Engineer: The target is a DUF4258 domain-containing protein from Synechococcales, possibly just one domain of it. Its sequence is: MQFSQHALDKCALYGVNPELVQDALASGETFLDLNRGGSRARVFEFLDRPWVAVLTPDDARVITVYPTDQRTVEARRAGGRWLFLNR

The starting design is a 93-residue minibinder: SKREALDRAQREDNEFEDLIDREAKKGGSFDLEVLEKAVSKVPSDSSEDMKKAVDDFAKAAKESLKEKPILSLDEVYIMLDKAVFKQQKKIAQ

Here is the predicted structure of the unmutated complex.
Amino acid sequence: MQFSQHALDKCALYGVNPELVQDALASGETFLDLNRGGSRARVFEFLDRPWVAVLTPDDARVITVYPTDQRTVEARRAGGRWLFLNR
Amino acid sequence: SKREALDRAQREDNEFEDLIDREAKKGGSFDLEVLEKAVSKVPSDSSEDMKKAVDDFAKAAKESLKEKPILSLDEVYIMLDKAVFKQQKKIAQ
Repeated sequence: MQFSQHALDKCALYGVNPELVQDALASGETFLDLNRGGSRARVFEFLDRPWVAVLTPDDARVITVYPTDQRTVEARRAGGRWLFLNR
Repeated sequence: SKREALDRAQREDNEFEDLIDREAKKGGSFDLEVLEKAVSKVPSDSSEDMKKAVDDFAKAAKESLKEKPILSLDEVYIMLDKAVFKQQKKIAQ
């Protein structure tokens, strides 16, 4: 999976190795973000917290990545913004 | 700490994305009216970094709306993410 330059810069901001992030996101859960025209959100555990990778519709490219918290993840699942696609 | 400030900016970004989503669903699409309503609803106690990011985002979105009357939410969220990232870089320096 290819990281955009912006996603690489986000990894540098957070001081994380993008190769390790790429390994971790492979085991994440993927959701369709219903308002993003086909972009996907992949939620994954990394460094003892949840993270989100925003993916192109073909899962080939990471547009951006950021750490989050379980409350935000639950709110987006329960609120219907994120439609579960696969594990 | 720097970590706490970065986390706050990310949380404020997420909250503003949710606000934009609600306004765009009410209006049907992201146009200038939805942009202005979303910006007006940014909490007054938002961080200075987030206020600057919203100003930069709003300028970029207004320029794009001169070229086409509606933006997709993918375009909008990427503009916002980049504006917030600009402020986060200043925090990290």

What does the site look like?

Analyst: The target's helices supply His6, Lys10, Leu13, Tyr14 and Arg76, its strands Arg49, Val54, Ile63, Thr64 and Tyr66, and its loops Asn35, Arg36 and Arg81. The binder meets them with helices 1 and 4. Every structure and outcome here is computed, and none is measured.

Engineer: The first step pairs p.Asn14Ser with p.Asp49Tyr. Binder Asn14 makes a backbone hydrogen bond with target Arg76, while Asp49 sits off the interface. Would this be expected to raise or lower binding?

Analyst: It is predicted to lower it. Ser14 only grazes target Thr72 and Arg76, and Tyr49 finds no partner. The lost hydrogen bond may matter, but either mutation could be responsible.

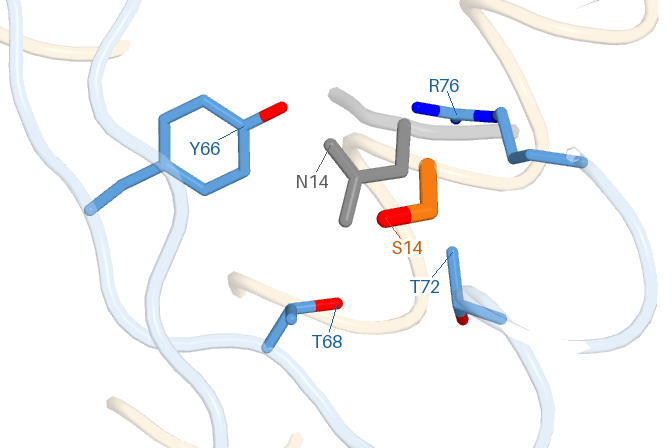
The p.Asn14Ser mutation near target Thr72 and Arg76, with the old side chain gray, the new one orange and target residues blue. Here and below, any dashes link polar atoms that lie close in one sampled model; some don't hold up in repeat predictions, and the text doesn't count them.

Engineer: Binder Asp7, in helix 1, forms a salt bridge with target Arg49. How does p.Asp7Ser rank against the best design so far?

Analyst: Below it in predicted binding. The bridge disappears, presumably because a short, neutral serine cannot replace the negative charge.

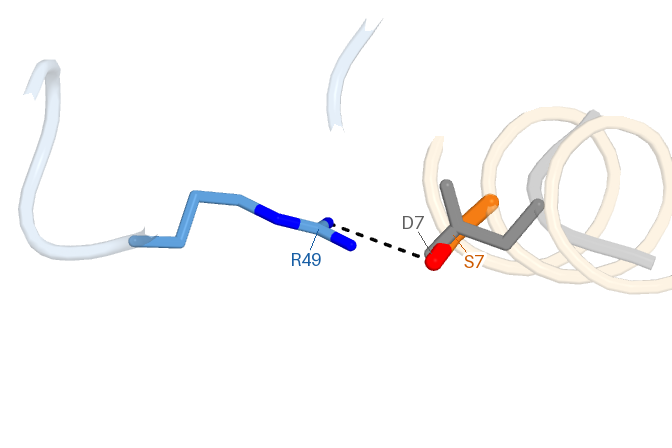
The p.Asp7Ser mutation beside target Arg49.

Engineer: Binder Glu17 forms salt bridges with target Arg76 and Arg81. Does p.Glu17Pro damage the interface?

Analyst: Yes, predicted binding suffers badly. No reliable bound structure emerges. Proline removes the charge and lacks the backbone amide hydrogen that helix 1 needs, and either could explain it.

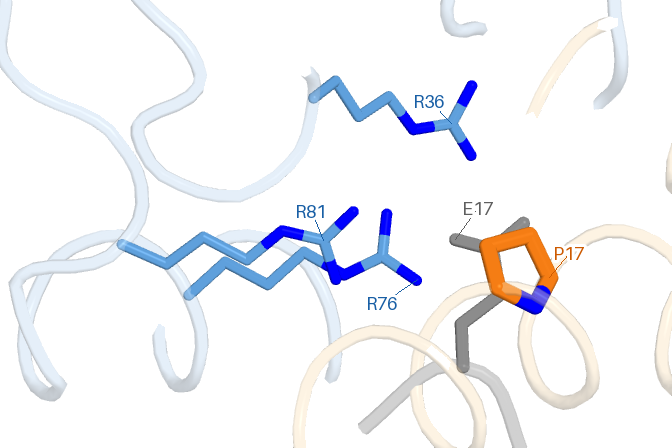
The p.Glu17Pro mutation with target Arg36, Arg76 and Arg81.

Engineer: Next come p.Gln10Gly and p.Asp18Glu. Binder Gln10 hydrogen-bonds to target Tyr14 and rests on Tyr66; binder Asp18 bridges to target Arg76 and Arg81. Gain or loss?

Analyst: A predicted loss. Neither new residue holds a contact. Glycine has no side chain to offer, and glutamate's extra length may misplace the charge, but their effects cannot be separated.

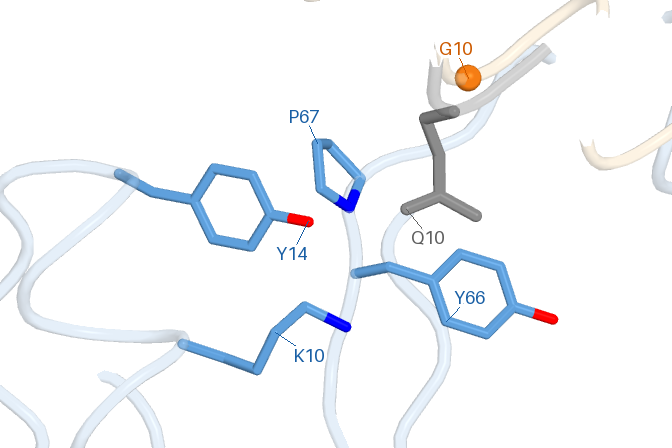
The p.Gln10Gly mutation near target Tyr14 and Tyr66.

Engineer: Binder Asp81, in helix 4, hydrogen-bonds to target His6 and Thr64 and pairs with Lys10. Which way would p.Asp81Pro be expected to move binding?

Analyst: Sharply down, most likely, with no dependable placement on the target. Proline cannot sustain that polar network and probably distorts the helix too.

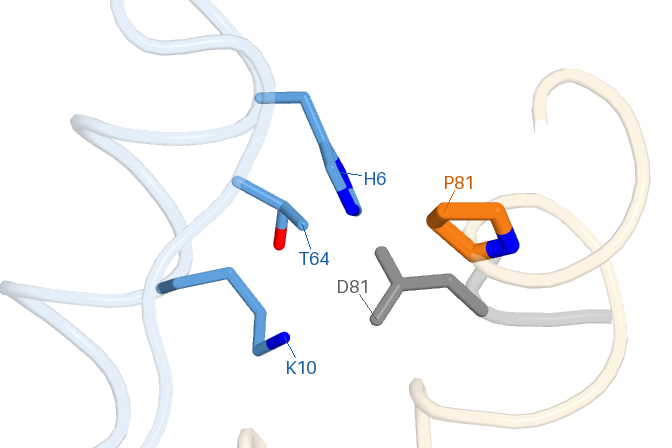
The p.Asp81Pro variant laid onto the earlier design's pose, with target His6, Lys10 and Thr64.

Engineer: Binder Leu6 just brushes target Leu13 and Tyr14. Where does p.Leu6Phe rank?

Analyst: About level with the best design so far in the prediction. The ring settles against target Leu13, but contacts slip elsewhere, including binder Glu17's bridge to target Arg76, perhaps cancelling any benefit. Leucine stays.

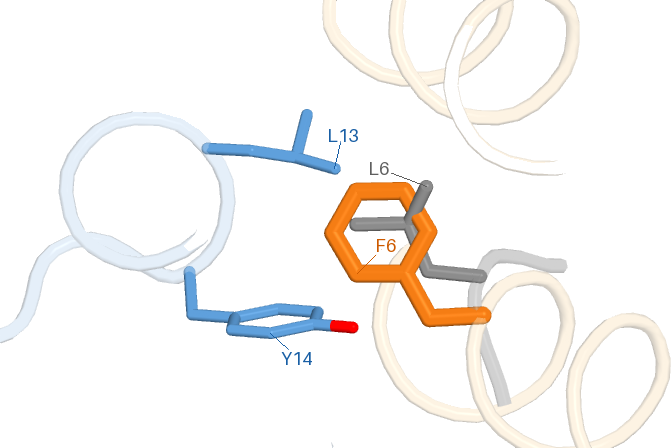
The p.Leu6Phe mutation beside target Leu13 and Tyr14.

Engineer: Now take p.Asp74Leu with p.Tyr77Phe, in helix 4. Binder Asp74 has a salt bridge to target Arg36 and a hydrogen bond to Ser39; binder Tyr77 leans on target Arg36 and Arg81. Does the interface suffer?

Analyst: No, predicted binding benefits greatly, and both mutations carry forward. Leu74 lies against target Ser39 and Ile63, while Phe77 stays against target Arg81. Binder Asp18 and Asp21 also settle against target Arg76 and Arg81, respectively. Covering a partly hydrophobic surface with nonpolar groups may outweigh an exposed salt bridge, though neither mutation can be credited alone.

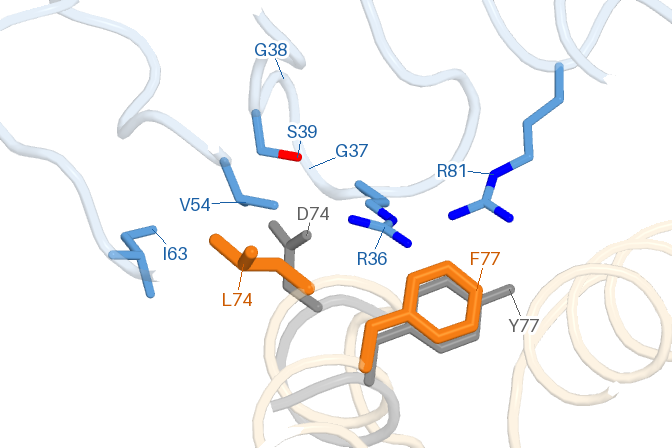
The p.Asp74Leu and p.Tyr77Phe mutations with target Arg36, Ser39, Ile63 and Arg81.

Engineer: Binder Gly27, in helix 1, has no lasting contact with the target. Is p.Gly27Ser a gain or a loss?

Analyst: Seemingly neither; the prediction is a wash. Serine is also clear of the target, which probably explains it. Glycine stays.

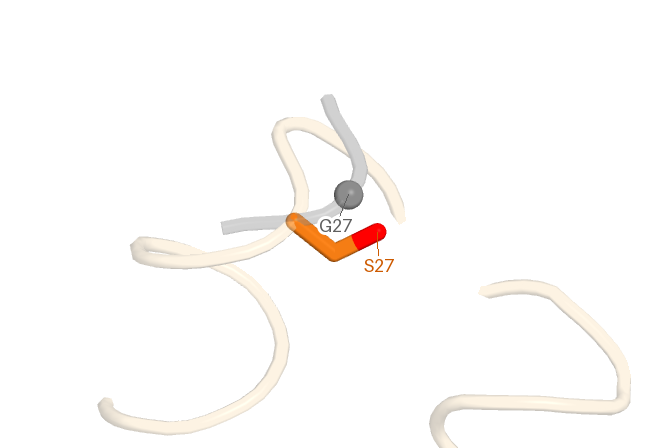
The p.Gly27Ser mutation, with no target residue close enough to draw.

Engineer: Consider p.Asn14Asp with p.Ala24Tyr. Binder Asn14 now hydrogen-bonds to target Thr68 and Arg76 and touches Thr72; Ala24 has no target partner. Would predicted binding rise or fall?

Analyst: Fall, most likely, so neither is kept. Asp14 forms a salt bridge with target Arg76, Tyr24 engages nothing, and binder Asp18, Asp21 and Leu74 each lose some packing. This step alone cannot apportion the cost.

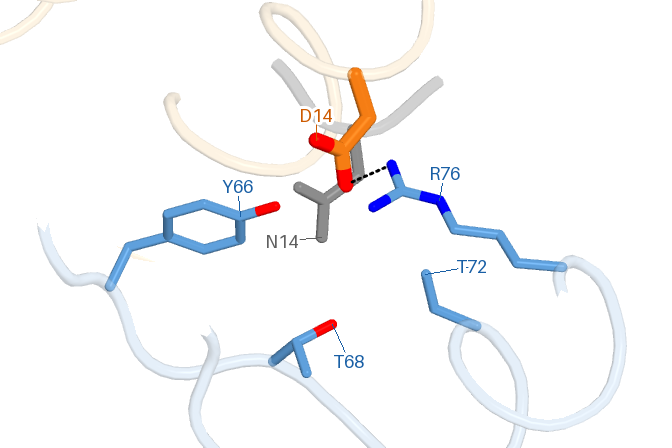
The p.Asn14Asp mutation near target Thr68, Thr72 and Arg76.

Engineer: Binder Lys82, in helix 4, lies against target His6. How does p.Lys82Gln compare?

Analyst: Far below the best design so far in predicted binding. Glutamine hardly reaches the histidine. Lysine's long aliphatic stem may cover the ring better, though that small contact hardly explains so large a drop.

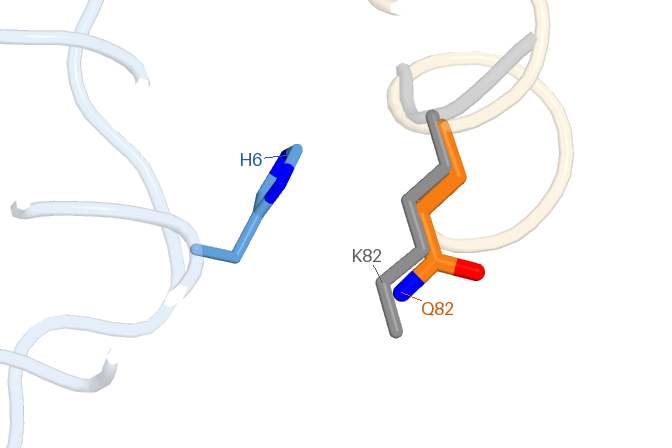
The p.Lys82Gln mutation beside target His6.

Engineer: Binder Phe85 spreads over target His6, Asp9, Lys10 and Leu13. Does p.Phe85Ile harm the interface?

Analyst: Yes, binding is expected to suffer heavily. Isoleucine keeps the other partners but loses target His6, as does binder Lys82. A broad, flat ring seems to span this patch better than a smaller, branched side chain.

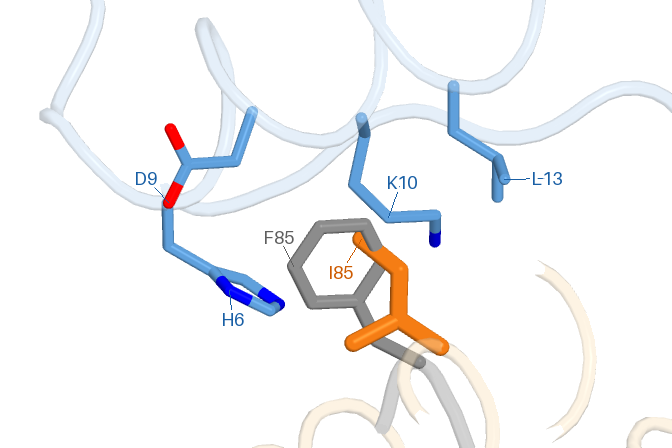
The p.Phe85Ile mutation with target His6, Asp9, Lys10 and Leu13.

Engineer: What about p.Arg3Glu with p.Lys25Arg? Binder Arg3 holds no steady contact, and Lys25 only skims target Asn35, Gly80 and Arg81. Gain or loss?

Analyst: Seemingly neither in the prediction, and neither is kept. Glu3 finds no partner and Arg25 skims the same residues, so both positions look peripheral.

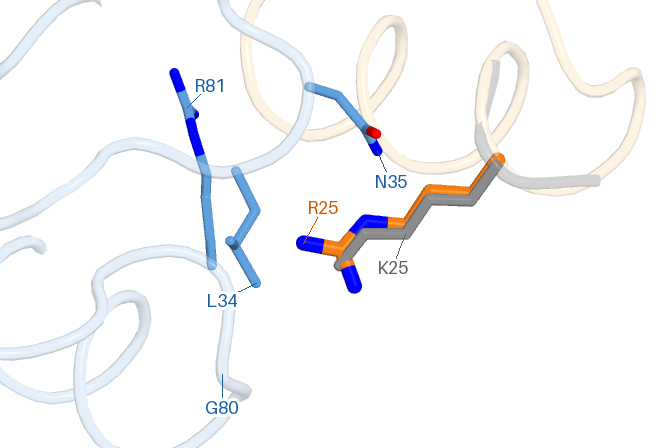
The p.Lys25Arg mutation near target Asn35, Gly80 and Arg81.

Engineer: Binder Asp21, in helix 1, rests against target Arg81. Would p.Asp21Trp be expected to raise or lower binding?

Analyst: It is predicted to raise it, making this the best design so far. Trp21 lies on target Asn35 and hydrogen-bonds to it. Binder Phe77 gains target Val54 and Thr64, though binder Gln10 and Asn14 shed some contacts. The indole probably suits this loop by offering both a broad face and a hydrogen-bond donor.

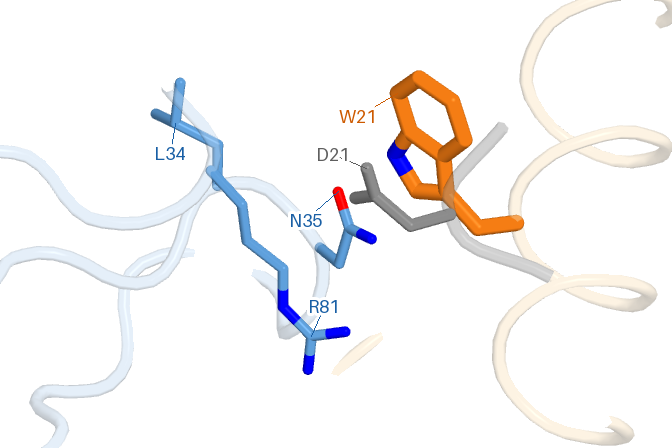
The p.Asp21Trp mutation with target Leu34, Asn35 and Arg81.

Engineer: Binder Ala24 still has no target partner. Where does p.Ala24Tyr rank on its own?

Analyst: Far below the best design so far in predicted binding. Tyr24 engages nothing, yet binder Trp21 loses its hydrogen bond to target Asn35, and binder Leu73 and Phe77 slip from target Arg36 and Val54. The cost seems indirect, perhaps from crowding within the binder, and may also explain the earlier loss with p.Asn14Asp.

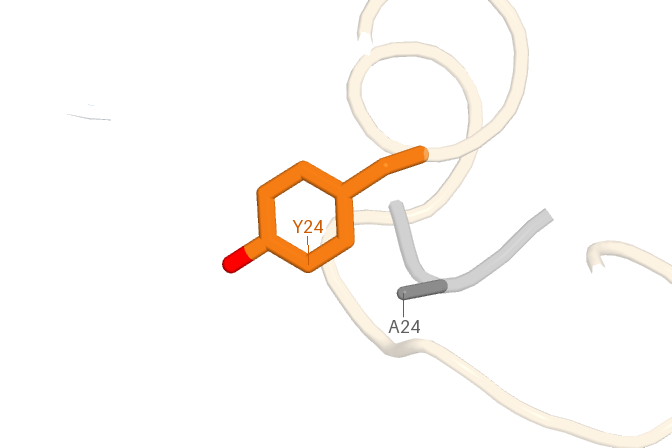
The p.Ala24Tyr mutation, with no target residue close enough to draw.

Engineer: Take p.Gln10Asn with p.Lys82Gly. Binder Gln10 rests on target Tyr66, and binder Lys82 on target His6. Is the interface damaged?

Analyst: Yes, modelled binding suffers. Asn10 only grazes target Tyr14 and Pro67, and Gly82 loses the histidine. Both seem too short for the original contacts, though their shares of the loss are unknown.

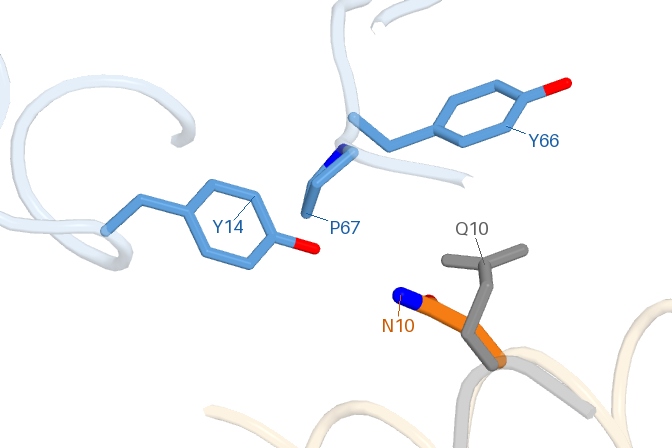
The p.Gln10Asn mutation near target Tyr14, Tyr66 and Pro67.

Engineer: Binder Phe77 sits against target Arg36, Val54 and Thr64. Is p.Phe77Trp a gain or a loss?

Analyst: A large predicted loss. Tryptophan keeps those partners and adds target Ile63, but binder Ile78 loses that same residue, and binder Trp21 loses its hydrogen bond to target Asn35. The bigger ring probably displaces its neighbours.

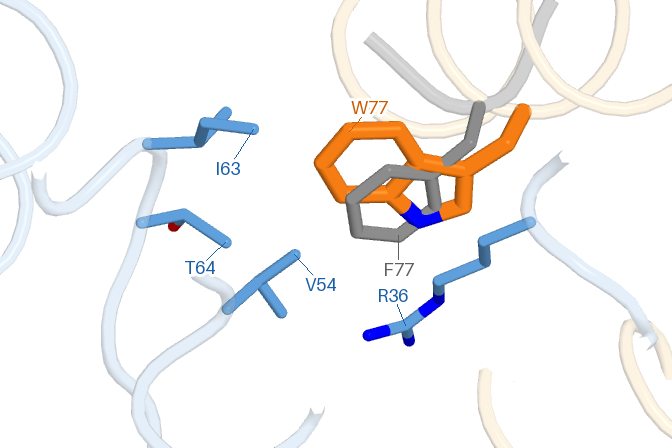
The p.Phe77Trp mutation with target Arg36, Val54, Ile63 and Thr64.

Engineer: Now p.Asn14Phe comes with p.Lys82Arg. Binder Asn14 hydrogen-bonds to target Arg76, and binder Lys82 lies against target His6. Would binding be expected to rise or fall?

Analyst: Fall steeply, most likely. Phe14 trades the hydrogen bond for packing against target Tyr66 and Thr72, while Arg82 still touches target His6. Leaving target Arg76 without this polar partner may be costly, but the arginine substitution could contribute too.

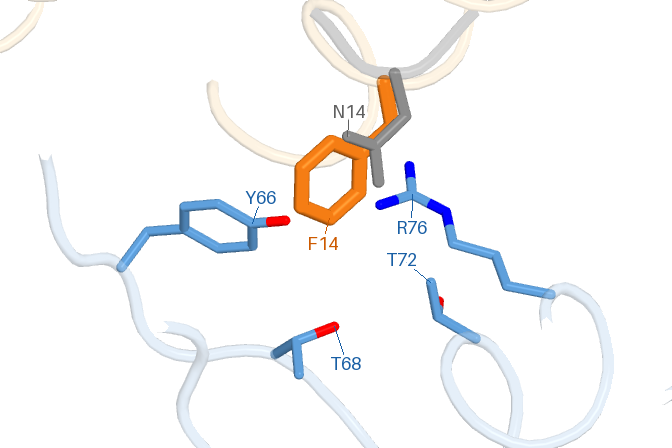
The p.Asn14Phe mutation with target Tyr66, Thr72 and Arg76.

Engineer: Consider p.Asn14Asp with p.Leu71Ile. Binder Asn14 has that hydrogen bond to target Arg76, and Leu71 is in a loop off the interface. How does the pair rank?

Analyst: Above the best design so far in predicted binding, so both are kept. Asp14 forms a salt bridge with target Arg76, while Ile71 stays clear of the target. Charge pairing is the plausible reason, although an indirect effect of the isoleucine cannot be excluded.

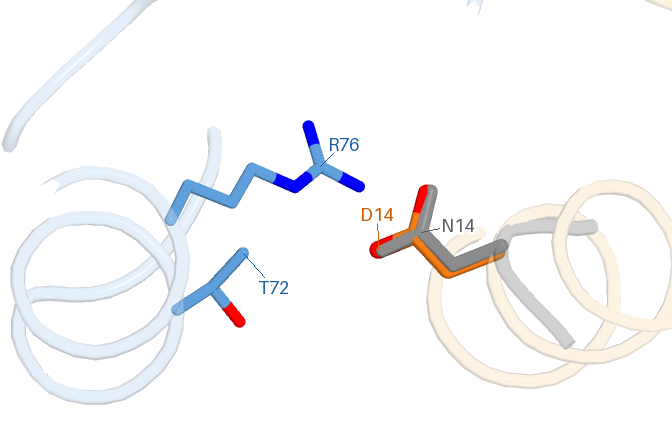
The p.Asn14Asp mutation with target Thr72 and Arg76.

Engineer: Which design is best overall?

Analyst: The one carrying p.Asn14Asp, p.Asp21Trp, p.Leu71Ile, p.Asp74Leu and p.Tyr77Phe. It is predicted to bind far better than the start, with a confidently modelled interface. Its sequence is: SKREALDRAQREDDEFEDLIWREAKKGGSFDLEVLEKAVSKVPSDSSEDMKKAVDDFAKAAKESLKEKPIISLLEVFIMLDKAVFKQQKKIAQ

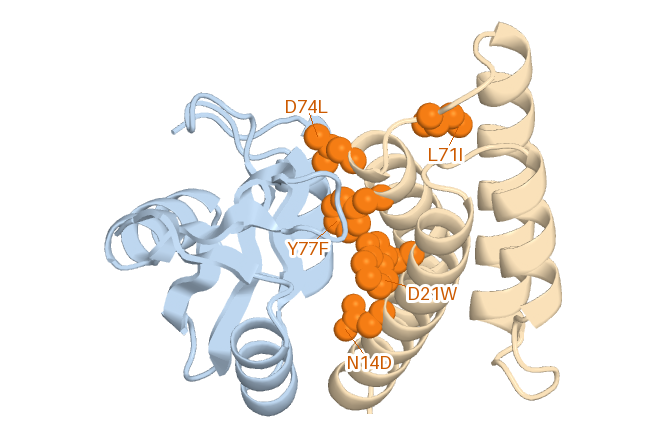
The whole final complex, with the target pale blue, the binder pale orange and side chains that differ from the start as orange spheres.

Engineer: So what does this target want from a binder?

Analyst: Along helix 1, the predictions favor acids facing the target's arginines: Asp7 at Arg49, Asp14 at Arg76, Glu17 at Arg36 and Arg81, and Asp18 at Arg81. They also favor binder Gln10 reaching target Tyr66 and binder Trp21 covering target Asn35.

Along helix 4, they favor well-fitted nonpolar side chains, with binder Leu74, Phe77 and Ile78 over the target surface around Ser39, Val54, Ile63 and Thr64. Binder Asp81 supplies polar bonds to target His6, Lys10 and Thr64, while binder Lys82 and Phe85 cover target His6, the ring extending to Leu13.

They disfavor proline at binder positions 17 and 81, smaller side chains at 7, 82 and 85, and extra bulk at 24 and 77. Even an added contact can come with weaker predicted binding when neighbouring residues lose theirs.